A lysine on a helix of the target, an ADF-H domain-containing protein from Bdelloidea, met both chains of the starting antibody Fv. Around it lay a heavily charged surface with a small hydrophobic patch. All structures and binding effects described here were predicted by computation, and none was measured.

Target sequence: MASMSPCTIEQDVLDAMKKFRRLSNKSTMAILLRCDMKTNQVVIDKEFKDLSVEALIDELPSREPRFILHSHELKHADGRIQYPLNLILYIPDGCGTNNRFTYASTANSVSAASGITRIIELREDISPEWLSKELQKTY

Starting heavy and light chains: VH: QVQLVQSGAEVKKPGASVKVSCKASGYTFTGYRIHWVRQAPGQGLEWMGWIKPKNGETNYAQKVQGRVTMTADTSTSTAYMDLRSLRSDDTAVYYCARLELIIGLGVWGQGTTVTVSS VL: DIVMTQTPLSLSVTPGQPASISCKSSQSLDESDGIIDLYWYLQKPGQPPQLLIYEVSRRASGVPDRFSGSGSGTDFTLKISRVEAEDVGIYYCMQEVDFIATFGQGTKVEIK

The predicted pose of the binder on its target:
Amino acid sequence: MASMSPCTIEQDVLDAMKKFRRLSNKSTMAILLRCDMKTNQVVIDKEFKDLSVEALIDELPSREPRFILHSHELKHADGRIQYPLNLILYIPDGCGTNNRFTYASTANSVSAASGITRIIELREDISPEWLSKELQKTY
Amino acid sequence: QVQLVQSGAEVKKPGASVKVSCKASGYTFTGYRIHWVRQAPGQGLEWMGWIKPKNGETNYAQKVQGRVTMTADTSTSTAYMDLRSLRSDDTAVYYCARLELIIGLGVWGQGTTVTVSS
Amino acid sequence: DIVMTQTPLSLSVTPGQPASISCKSSQSLDESDGIIDLYWYLQKPGQPPQLLIYEVSRRASGVPDRFSGSGSGTDFTLKISRVEAEDVGIYYCMQEVDFIATFGQGTKVEIK
Repeated sequence: MASMSPCTIEQDVLDAMKKFRRLSNKSTMAILLRCDMKTNQVVIDKEFKDLSVEALIDELPSREPRFILHSHELKHADGRIQYPLNLILYIPDGCGTNNRFTYASTANSVSAASGITRIIELREDISPEWLSKELQKTY
Repeated sequence: QVQLVQSGAEVKKPGASVKVSCKASGYTFTGYRIHWVRQAPGQGLEWMGWIKPKNGETNYAQKVQGRVTMTADTSTSTAYMDLRSLRSDDTAVYYCARLELIIGLGVWGQGTTVTVSS
Repeated sequence: DIVMTQTPLSLSVTPGQPASISCKSSQSLDESDGIIDLYWYLQKPGQPPQLLIYEVSRRASGVPDRFSGSGSGTDFTLKISRVEAEDVGIYYCMQEVDFIATFGQGTKVEIK
């Protein structure tokens, strides 16, 4: 079952998650994570500060899944600023069965390690308007 | 390939201004702050400030406050640093660098030499 | 305002011998998460700075394992276990907090 096992989370990713949490109340931020099938580990793909939702979508590979740790700067009309946190599970339809299973089975570990419990699932044909509304939800 | 490419060398007289460009490629320009760092001949690195290309927000080092303006054009993925009222001690190589969440200032431009002489 | 102080400012090393560079900050760089944003850069002659070490001790991609970093609080050290000719240049420590970067004065490393 090695090819179908959940990925383990690399120490660099755990450290990045801690830093992400410490800084997540200062700006819009994202970390893209991928599963490295050769090592069976979650690794850092890319990181962003102040990236728009439209640009985030443009950074997503068309046929490969990603986990995205995301902090969204939300300025309210009354001047309050909030930073809702989301784990985005991007699993495009064209990524293949092994990818789909690996990312789905690894998602709970990523949520637990990051401390981010709100998960947004994405496939293809992502509406920037829809995703922006989802990222702005507070609970 | 992530790259920052800066404009060419400048020779200026005291009192003039200079505008250095920094063109980004290979990444999403609005996803990172651009920092400016200068280095006078035989001296160390001196931080000048940063710009957030997404919204134009800036923060300047106190030594250059009032004389510097940093801007960004997101349509061309280019950051600019405009230094006014030049003095001979502004002679330096000026670098742009991209700040990343984890590795810090990981990508640097090649540098732009500005010489201020009478 | 954090001041970064490097010692020595210049260092002449026989090829194959170790080198050690100290960097001290004017206040503790410790954070609640245990992650310290302390960096080391090498600037070779005529080139921009290039990242060697981030988070005190983590080597950037492509950096040989003869480079190592250590430290905490206010005291940090870069070590080169065996200096080679390609290691010539000026070494800088840098810290970053709230998007403000502060550099040490630099340490010039030369081969005897």

Residues are numbered sequentially along each chain, not by an antibody scheme. The lysine, target Lys19, formed a salt bridge with light Asp37 and a hydrogen bond with the backbone of heavy Leu101. Each trial was compared with the parent sequence, meaning the best design up to that point.

## Trial 1: light S32I

Light Ser32 in CDR-L1 had no steady contact with the target. Applied to the starting binder, S32I was predicted to be detrimental to binding and was dropped. The variant had no reliable pose, and the contacts did not explain the loss.

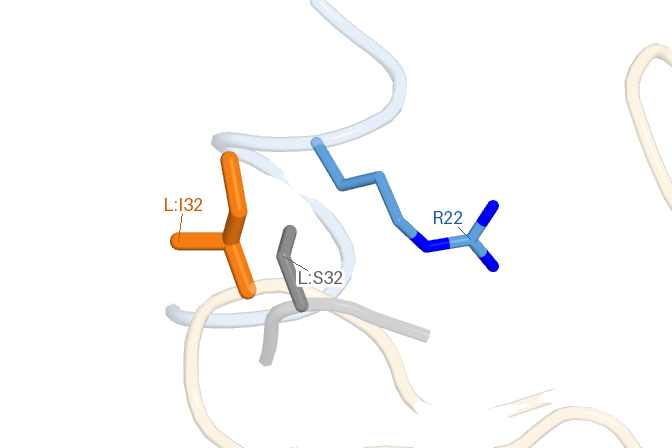
Light S32I near target Arg22, with the old side chain in gray, the new one in orange and the target in blue. Here and below, any dashes link polar atoms that lie close in one sampled model; the text follows the consensus of the predictions, so the two can differ.

## Trial 2: heavy G31S + K54Y, light D37E + D98H

Heavy Gly31 shared a backbone hydrogen bond with target Lys49, and heavy Lys54 lay against target Asp50 and Ser52. Light Asp37 paired with target Lys19 and Arg22, and light Asp98 with target Lys26. Engineered into the parent sequence, the four mutations loosened predicted binding and were discarded. No dependable complex emerged, and no single mutation could be blamed.

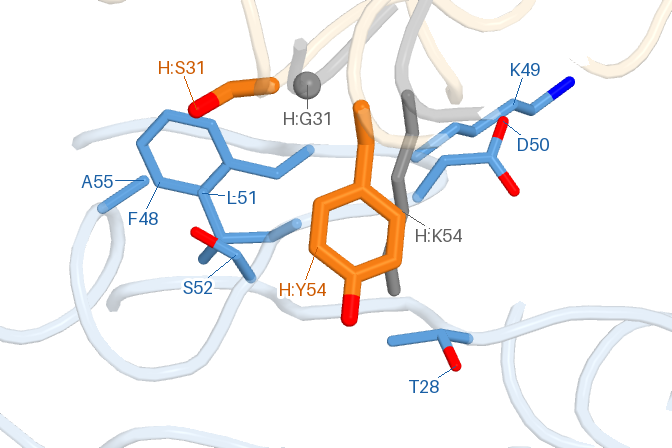
Heavy K54Y and G31S beside target Phe48, Lys49, Asp50, Leu51 and Ser52.

## Trial 3: heavy T30K + K54H + L101Y, light D37Y

Heavy Thr30 grazed the target around Asp50, where heavy Lys54 rested. Heavy Leu101 in CDR-H3 nestled among target Lys19, Met29, Ile31, Glu47 and Lys49, while light Asp37 bridged to target Lys19 and Arg22. Had this set been adopted, the target would have been held more weakly, according to the prediction. The pose was uncertain. Tyrosine may have crowded the leucine's site or cost the aspartate's charge pairing, but neither change was tested alone.

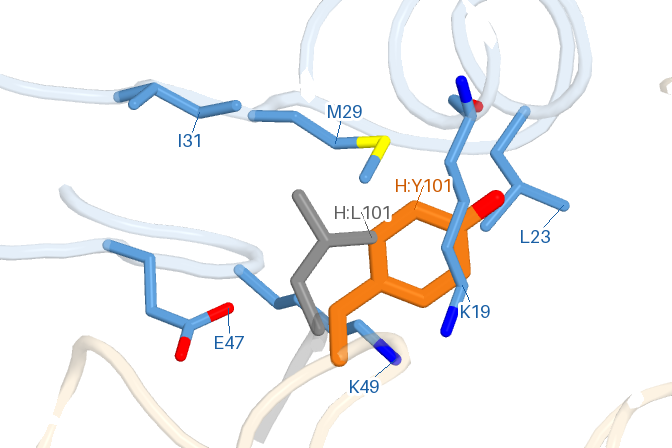
Heavy L101Y, laid onto the parent's pose, among target Lys19, Leu23, Met29, Ile31, Glu47 and Lys49.

## Trial 4: light D33Q

Light Asp33 in CDR-L1 lay against target Arg22 and formed a salt bridge with it. Checked in silico, D33Q looked like a downgrade and was not kept. The variant could not be placed with confidence. Glutamine can hydrogen-bond but is longer and neutral, which suggested that the arginine needed a short, charged partner.

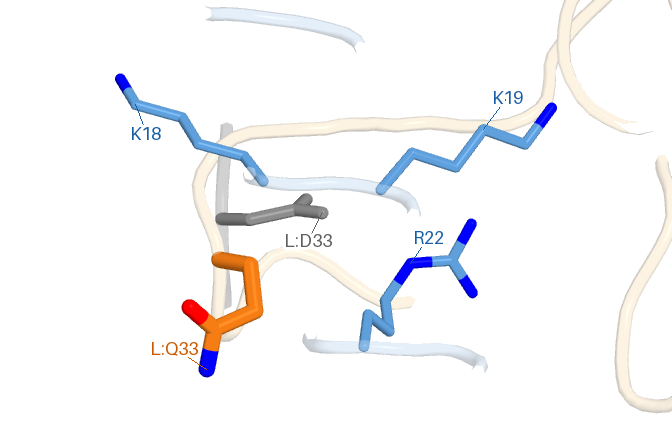
Light D33Q with target Lys18, Lys19 and Arg22.

## Trial 5: heavy I102N

Heavy Ile102 in CDR-H3 touched target Ala16 and Glu47, and its backbone hydrogen-bonded to that glutamate. Applied to the parent sequence, I102N disfavored modelled binding, so isoleucine stayed. The new contacts were unresolved, but a polar amide was probably a poor substitute for hydrocarbon beside the alanine.

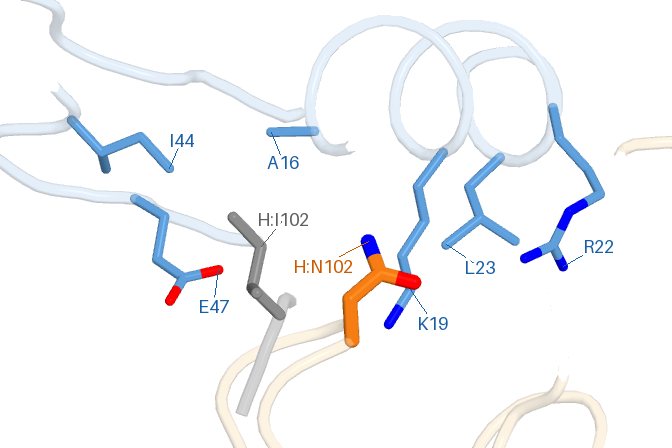
Heavy I102N, laid onto the parent's pose, near target Ala16, Lys19, Ile44 and Glu47.

## Trial 6: light Y39E

Light Tyr39 only brushed target Lys19. Under the Y39E variant, interaction with the target was predicted to be disfavored, and the mutation was set aside. No trustworthy pose was found. An acid near a lysine might seem attractive, but light Asp37 already served that lysine, and the aromatic ring may have supported the neighboring loops.

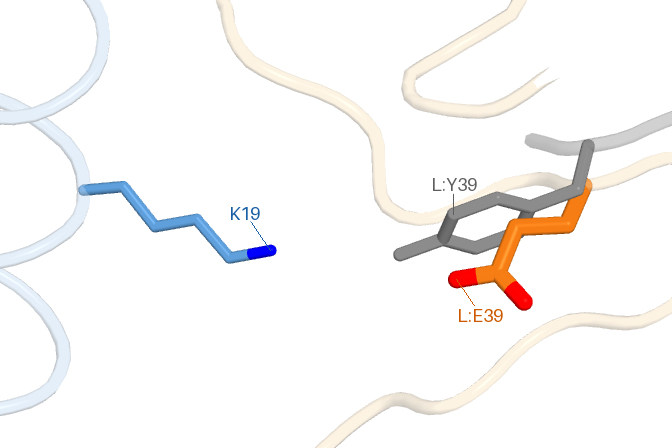
Light Y39E beside target Lys19.

## Trial 7: light F99Y

Light Phe99 in CDR-L3 rested against target Lys49. Applied to this binder, F99Y was predicted to be beneficial for binding, and it entered the parent sequence.

Tyrosine kept the same contact, and its hydroxyl perhaps suited the polar surroundings. Elsewhere, heavy Thr28 left target Leu51, heavy Tyr32 lost its backbone hydrogen bond to target Lys49, and light Asp37 lost its bridge to target Arg22. The contacts alone therefore did not account for the gain.

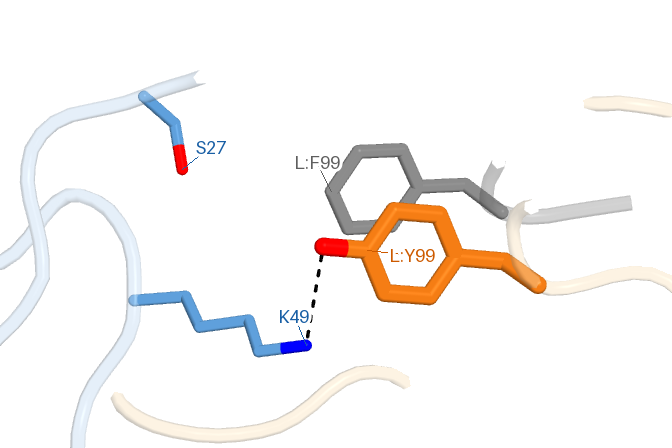
Light F99Y with target Ser27 and Lys49.

## Trial 8: heavy E100A, light D33I + D37R + Y39H

Heavy Glu100 sat near the like charge of target Glu47. Light Asp33 touched target Lys18 and paired with Arg22, while light Asp37 paired with target Lys19, which light Tyr39 skimmed. Engineered into the parent sequence, these mutations greatly loosened computed binding and were rejected. The binding geometry was unclear. Any relief of repulsion was probably outweighed by removing both aspartates and putting an arginine next to the lysine.

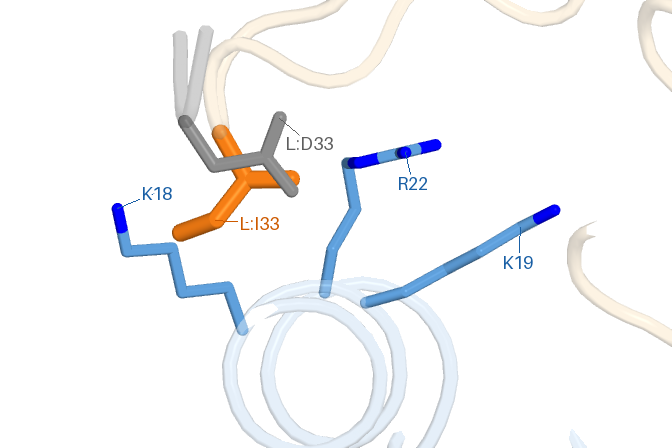
Light D33I, laid onto the parent's pose, near target Lys18, Lys19 and Arg22.

## Trial 9: heavy L101P + I102V, light D33R + Y99E

The backbone of heavy Leu101 hydrogen-bonded to target Lys19 and Glu47, and heavy Ile102 touched target Ala16. Light Asp33 paired with target Arg22, and light Tyr99 leaned on target Lys49. Had these mutations been adopted, the predicted hold on the target would have been far weaker. No credible pose remained. Proline lacks a backbone hydrogen-bond donor, and one arginine repels another, so either could have contributed.

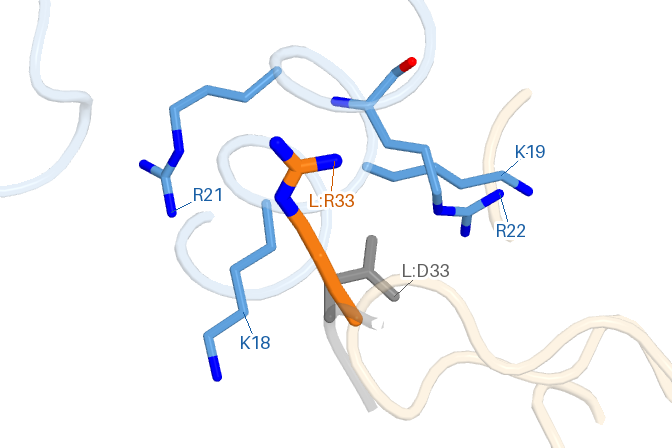
Light D33R, laid onto the parent's pose, near target Lys18, Lys19, Arg21 and Arg22.

## Trial 10: heavy I102L

In the parent sequence, heavy Ile102 touched only target Ala16. Checked in silico, I102L looked like an upgrade and was carried forward with light F99Y.

Leucine reached target Asp12 and Asp15 as well as Ala16, and light Asp37 regained its salt bridge to target Arg22. Leucine is the same size as isoleucine but branches farther from the backbone, which probably let it lie more fully along the helix.

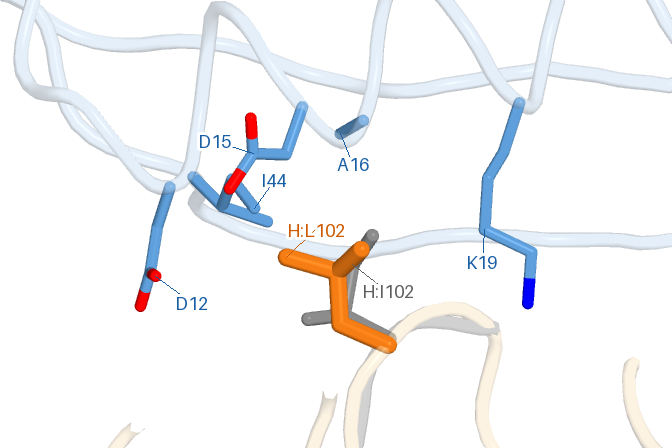
Heavy I102L with target Asp12, Asp15, Ala16, Lys19 and Ile44.

## Trial 11: heavy L102F

Heavy Leu102 lay across target Asp12, Asp15 and Ala16. Applied to the parent sequence, L102F strongly disfavored predicted binding, and leucine was retained. The complex could not be modelled reliably. The rigid ring was probably too bulky, suggesting that shape mattered here as well as hydrophobicity.

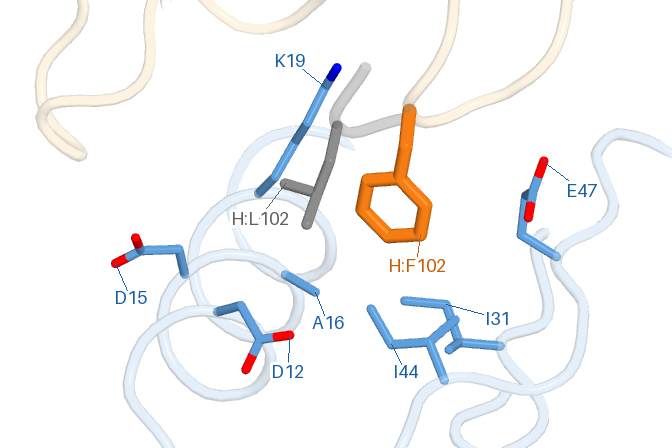
Heavy L102F near target Asp12, Asp15, Ala16, Lys19 and Glu47.

## Trial 12: light D33K + I35Q + Y39V + Y54W

Light Asp33 paired with target Arg22, and light Ile35 covered target Asp15, Lys18 and Lys19. Light Tyr39 grazed that last lysine, while light Tyr54, a framework residue, hydrogen-bonded to target Asp12. Under this variant, the computed interaction was heavily disfavored, and the parent sequence stood. No firm pose was obtained. Charge reversal beside the arginine and lost packing on the helix were plausible causes, but they could not be separated.

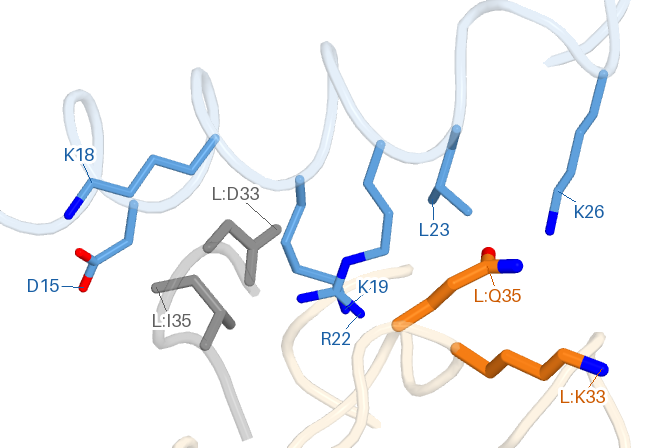
Light I35Q and D33K, laid onto the parent's pose, near target Asp15, Lys18, Lys19 and Arg22.

## Trial 13: heavy K52Y + K54Y, light E55N + V56A

In CDR-H2, heavy Lys52 formed a salt bridge with target Asp50, and heavy Lys54 hydrogen-bonded to that residue's backbone. In CDR-L2, light Glu55 pressed against the like charge of target Asp15, and light Val56 made no lasting contact. Applied to this binder, the set was predicted to be beneficial, and all four mutations joined the parent sequence.

Heavy Tyr52 hydrogen-bonded to the backbone of target Lys49, and heavy Tyr54 settled against target Leu51 and Ala55. Light Asn55 scarcely reached target Asp15, and light Ala56 still had no steady contact. Added hydrophobic packing and reduced repulsion may both have helped, though neither was isolated.

Nearby contacts shifted too. Heavy Thr28 traded target Phe48 and Glu59 for Lys46, and heavy Tyr32 gained a hydrogen bond to the backbone of target Asp45. Heavy Gly31 lost its backbone bond to target Lys49, whose positive charge now lay close to heavy Arg33.

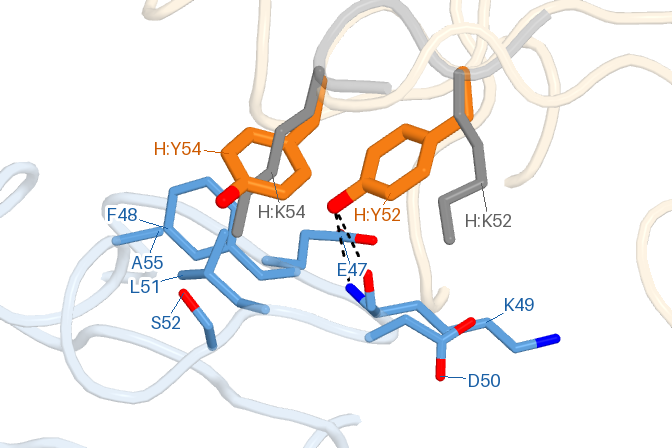
Heavy K54Y and K52Y, with the old binder laid onto the new pose, near target Lys49, Asp50, Leu51 and Ala55.

## Trial 14: heavy T28A + L101V + L102I, light D33N

Heavy Thr28 touched target Lys46. Heavy Leu101 sat among target Ala16, Lys19, Ile31 and Glu47, heavy Leu102 met target Asp12 and Asp15, and light Asp33 paired with target Arg22. Engineered into the parent sequence, the mutations sharply loosened modelled binding and were dropped. The new contacts were uncertain. Although each change looked modest, together they probably reduced packing while removing a salt bridge.

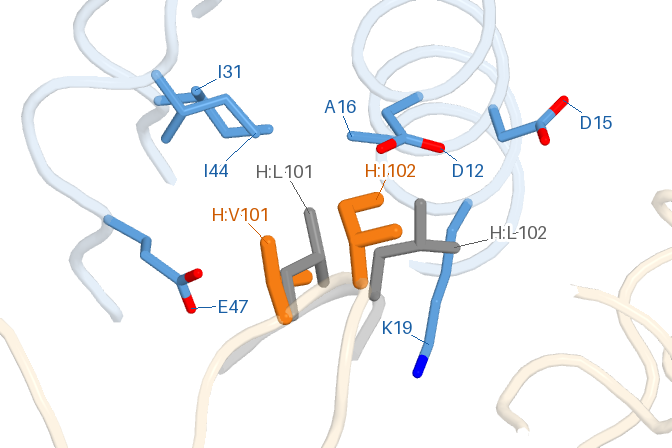
Heavy L101V and L102I, laid onto the parent's pose, near target Asp12, Asp15, Ala16, Lys19, Ile31 and Glu47.

## Trial 15: heavy Y52K + L101G + L102F, light D33G

Heavy Tyr52 bonded to the backbone of target Lys49, heavy Leu101 and Leu102 lay against the target helix, and light Asp33 bridged to target Arg22. With this set adopted, the target was expected to be held far more weakly, so the parent sequence was kept. No convincing pose emerged. Heavy L102F had already fared badly alone, and the glycines presumably gave up packing and charge pairing as well.

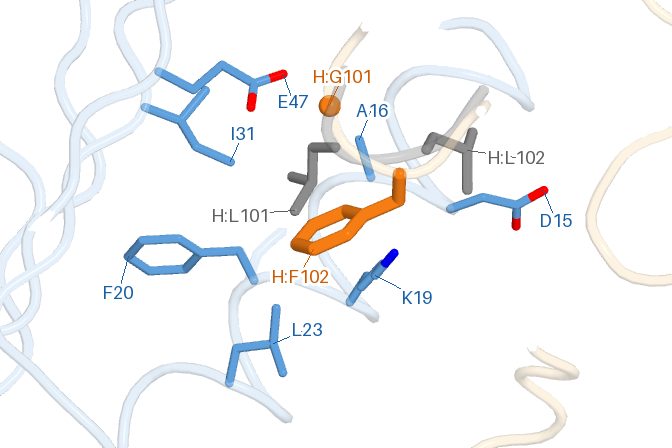
Heavy L102F and L101G, laid onto the parent's pose, near target Asp15, Ala16, Lys19, Ile31 and Glu47.

## Trial 16: heavy G31R

Heavy Gly31 in CDR-H1 now made only glancing contact with target Glu47 and Phe48. Checked in silico, G31R looked like a downgrade and was not retained.

The arginine lay against target Phe48 and Leu51 and formed a salt bridge with target Glu59. Heavy Arg33 gained contact with target Lys49, as did heavy Tyr54 with target Asp50 and Ser52. However, heavy Thr28 left target Lys46, and heavy Tyr32 lost its bond to target Asp45. Accommodating the long side chain may have cost more than the new contacts returned.

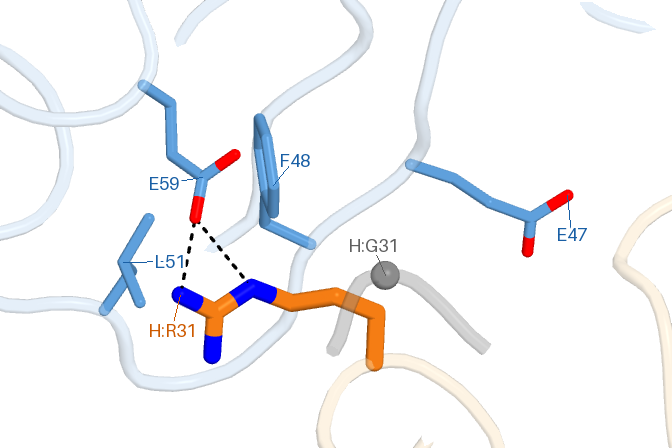
Heavy G31R with target Glu47, Phe48, Leu51 and Glu59.

## The resulting design

The best design came from trial 13 and carried heavy K52Y + K54Y + I102L and light E55N + V56A + F99Y. Its predicted binding was far better than that of the starting design, and its interface was modelled with moderate confidence.

Final sequence: VH: QVQLVQSGAEVKKPGASVKVSCKASGYTFTGYRIHWVRQAPGQGLEWMGWIYPYNGETNYAQKVQGRVTMTADTSTSTAYMDLRSLRSDDTAVYYCARLELLIGLGVWGQGTTVTVSS VL: DIVMTQTPLSLSVTPGQPASISCKSSQSLDESDGIIDLYWYLQKPGQPPQLLIYNASRRASGVPDRFSGSGSGTDFTLKISRVEAEDVGIYYCMQEVDYIATFGQGTKVEIK

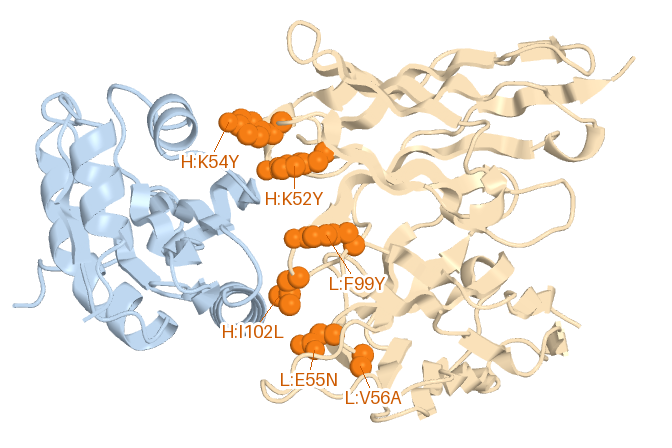
The whole final complex, with the target in pale blue, the binder in pale orange and side chains that differ from the start as orange spheres.

## What the target wanted

The predictions favored acidic light-chain residues facing the basic part of the helix: light Asp33 and Asp37 for target Arg22, and light Asp37 and Glu96 for target Lys19. Light Ile35 supplied hydrophobic packing alongside. At the acidic end, light Arg58 paired with target Asp12 and Asp15, and light Tyr54 hydrogen-bonded to the former.

They also favored medium-sized aliphatic side chains in CDR-H3, with heavy Leu101 supplying packing and backbone hydrogen bonds, and leucine the best residue tried at heavy 102. Tyrosine was preferred to phenylalanine at light 99, against target Lys49. Tyrosines at heavy 52 and 54 and a neutral residue at light 55 were supported only as part of a group.

The changes to avoid, by these predictions, were loss of the acid at light 33, a polar amide or aromatic ring at heavy 102, glutamate at light 39, isoleucine at light 32 and arginine at heavy 31. Replacing heavy Leu101 or light Asp37 also always accompanied weaker predicted binding, though neither was tested alone.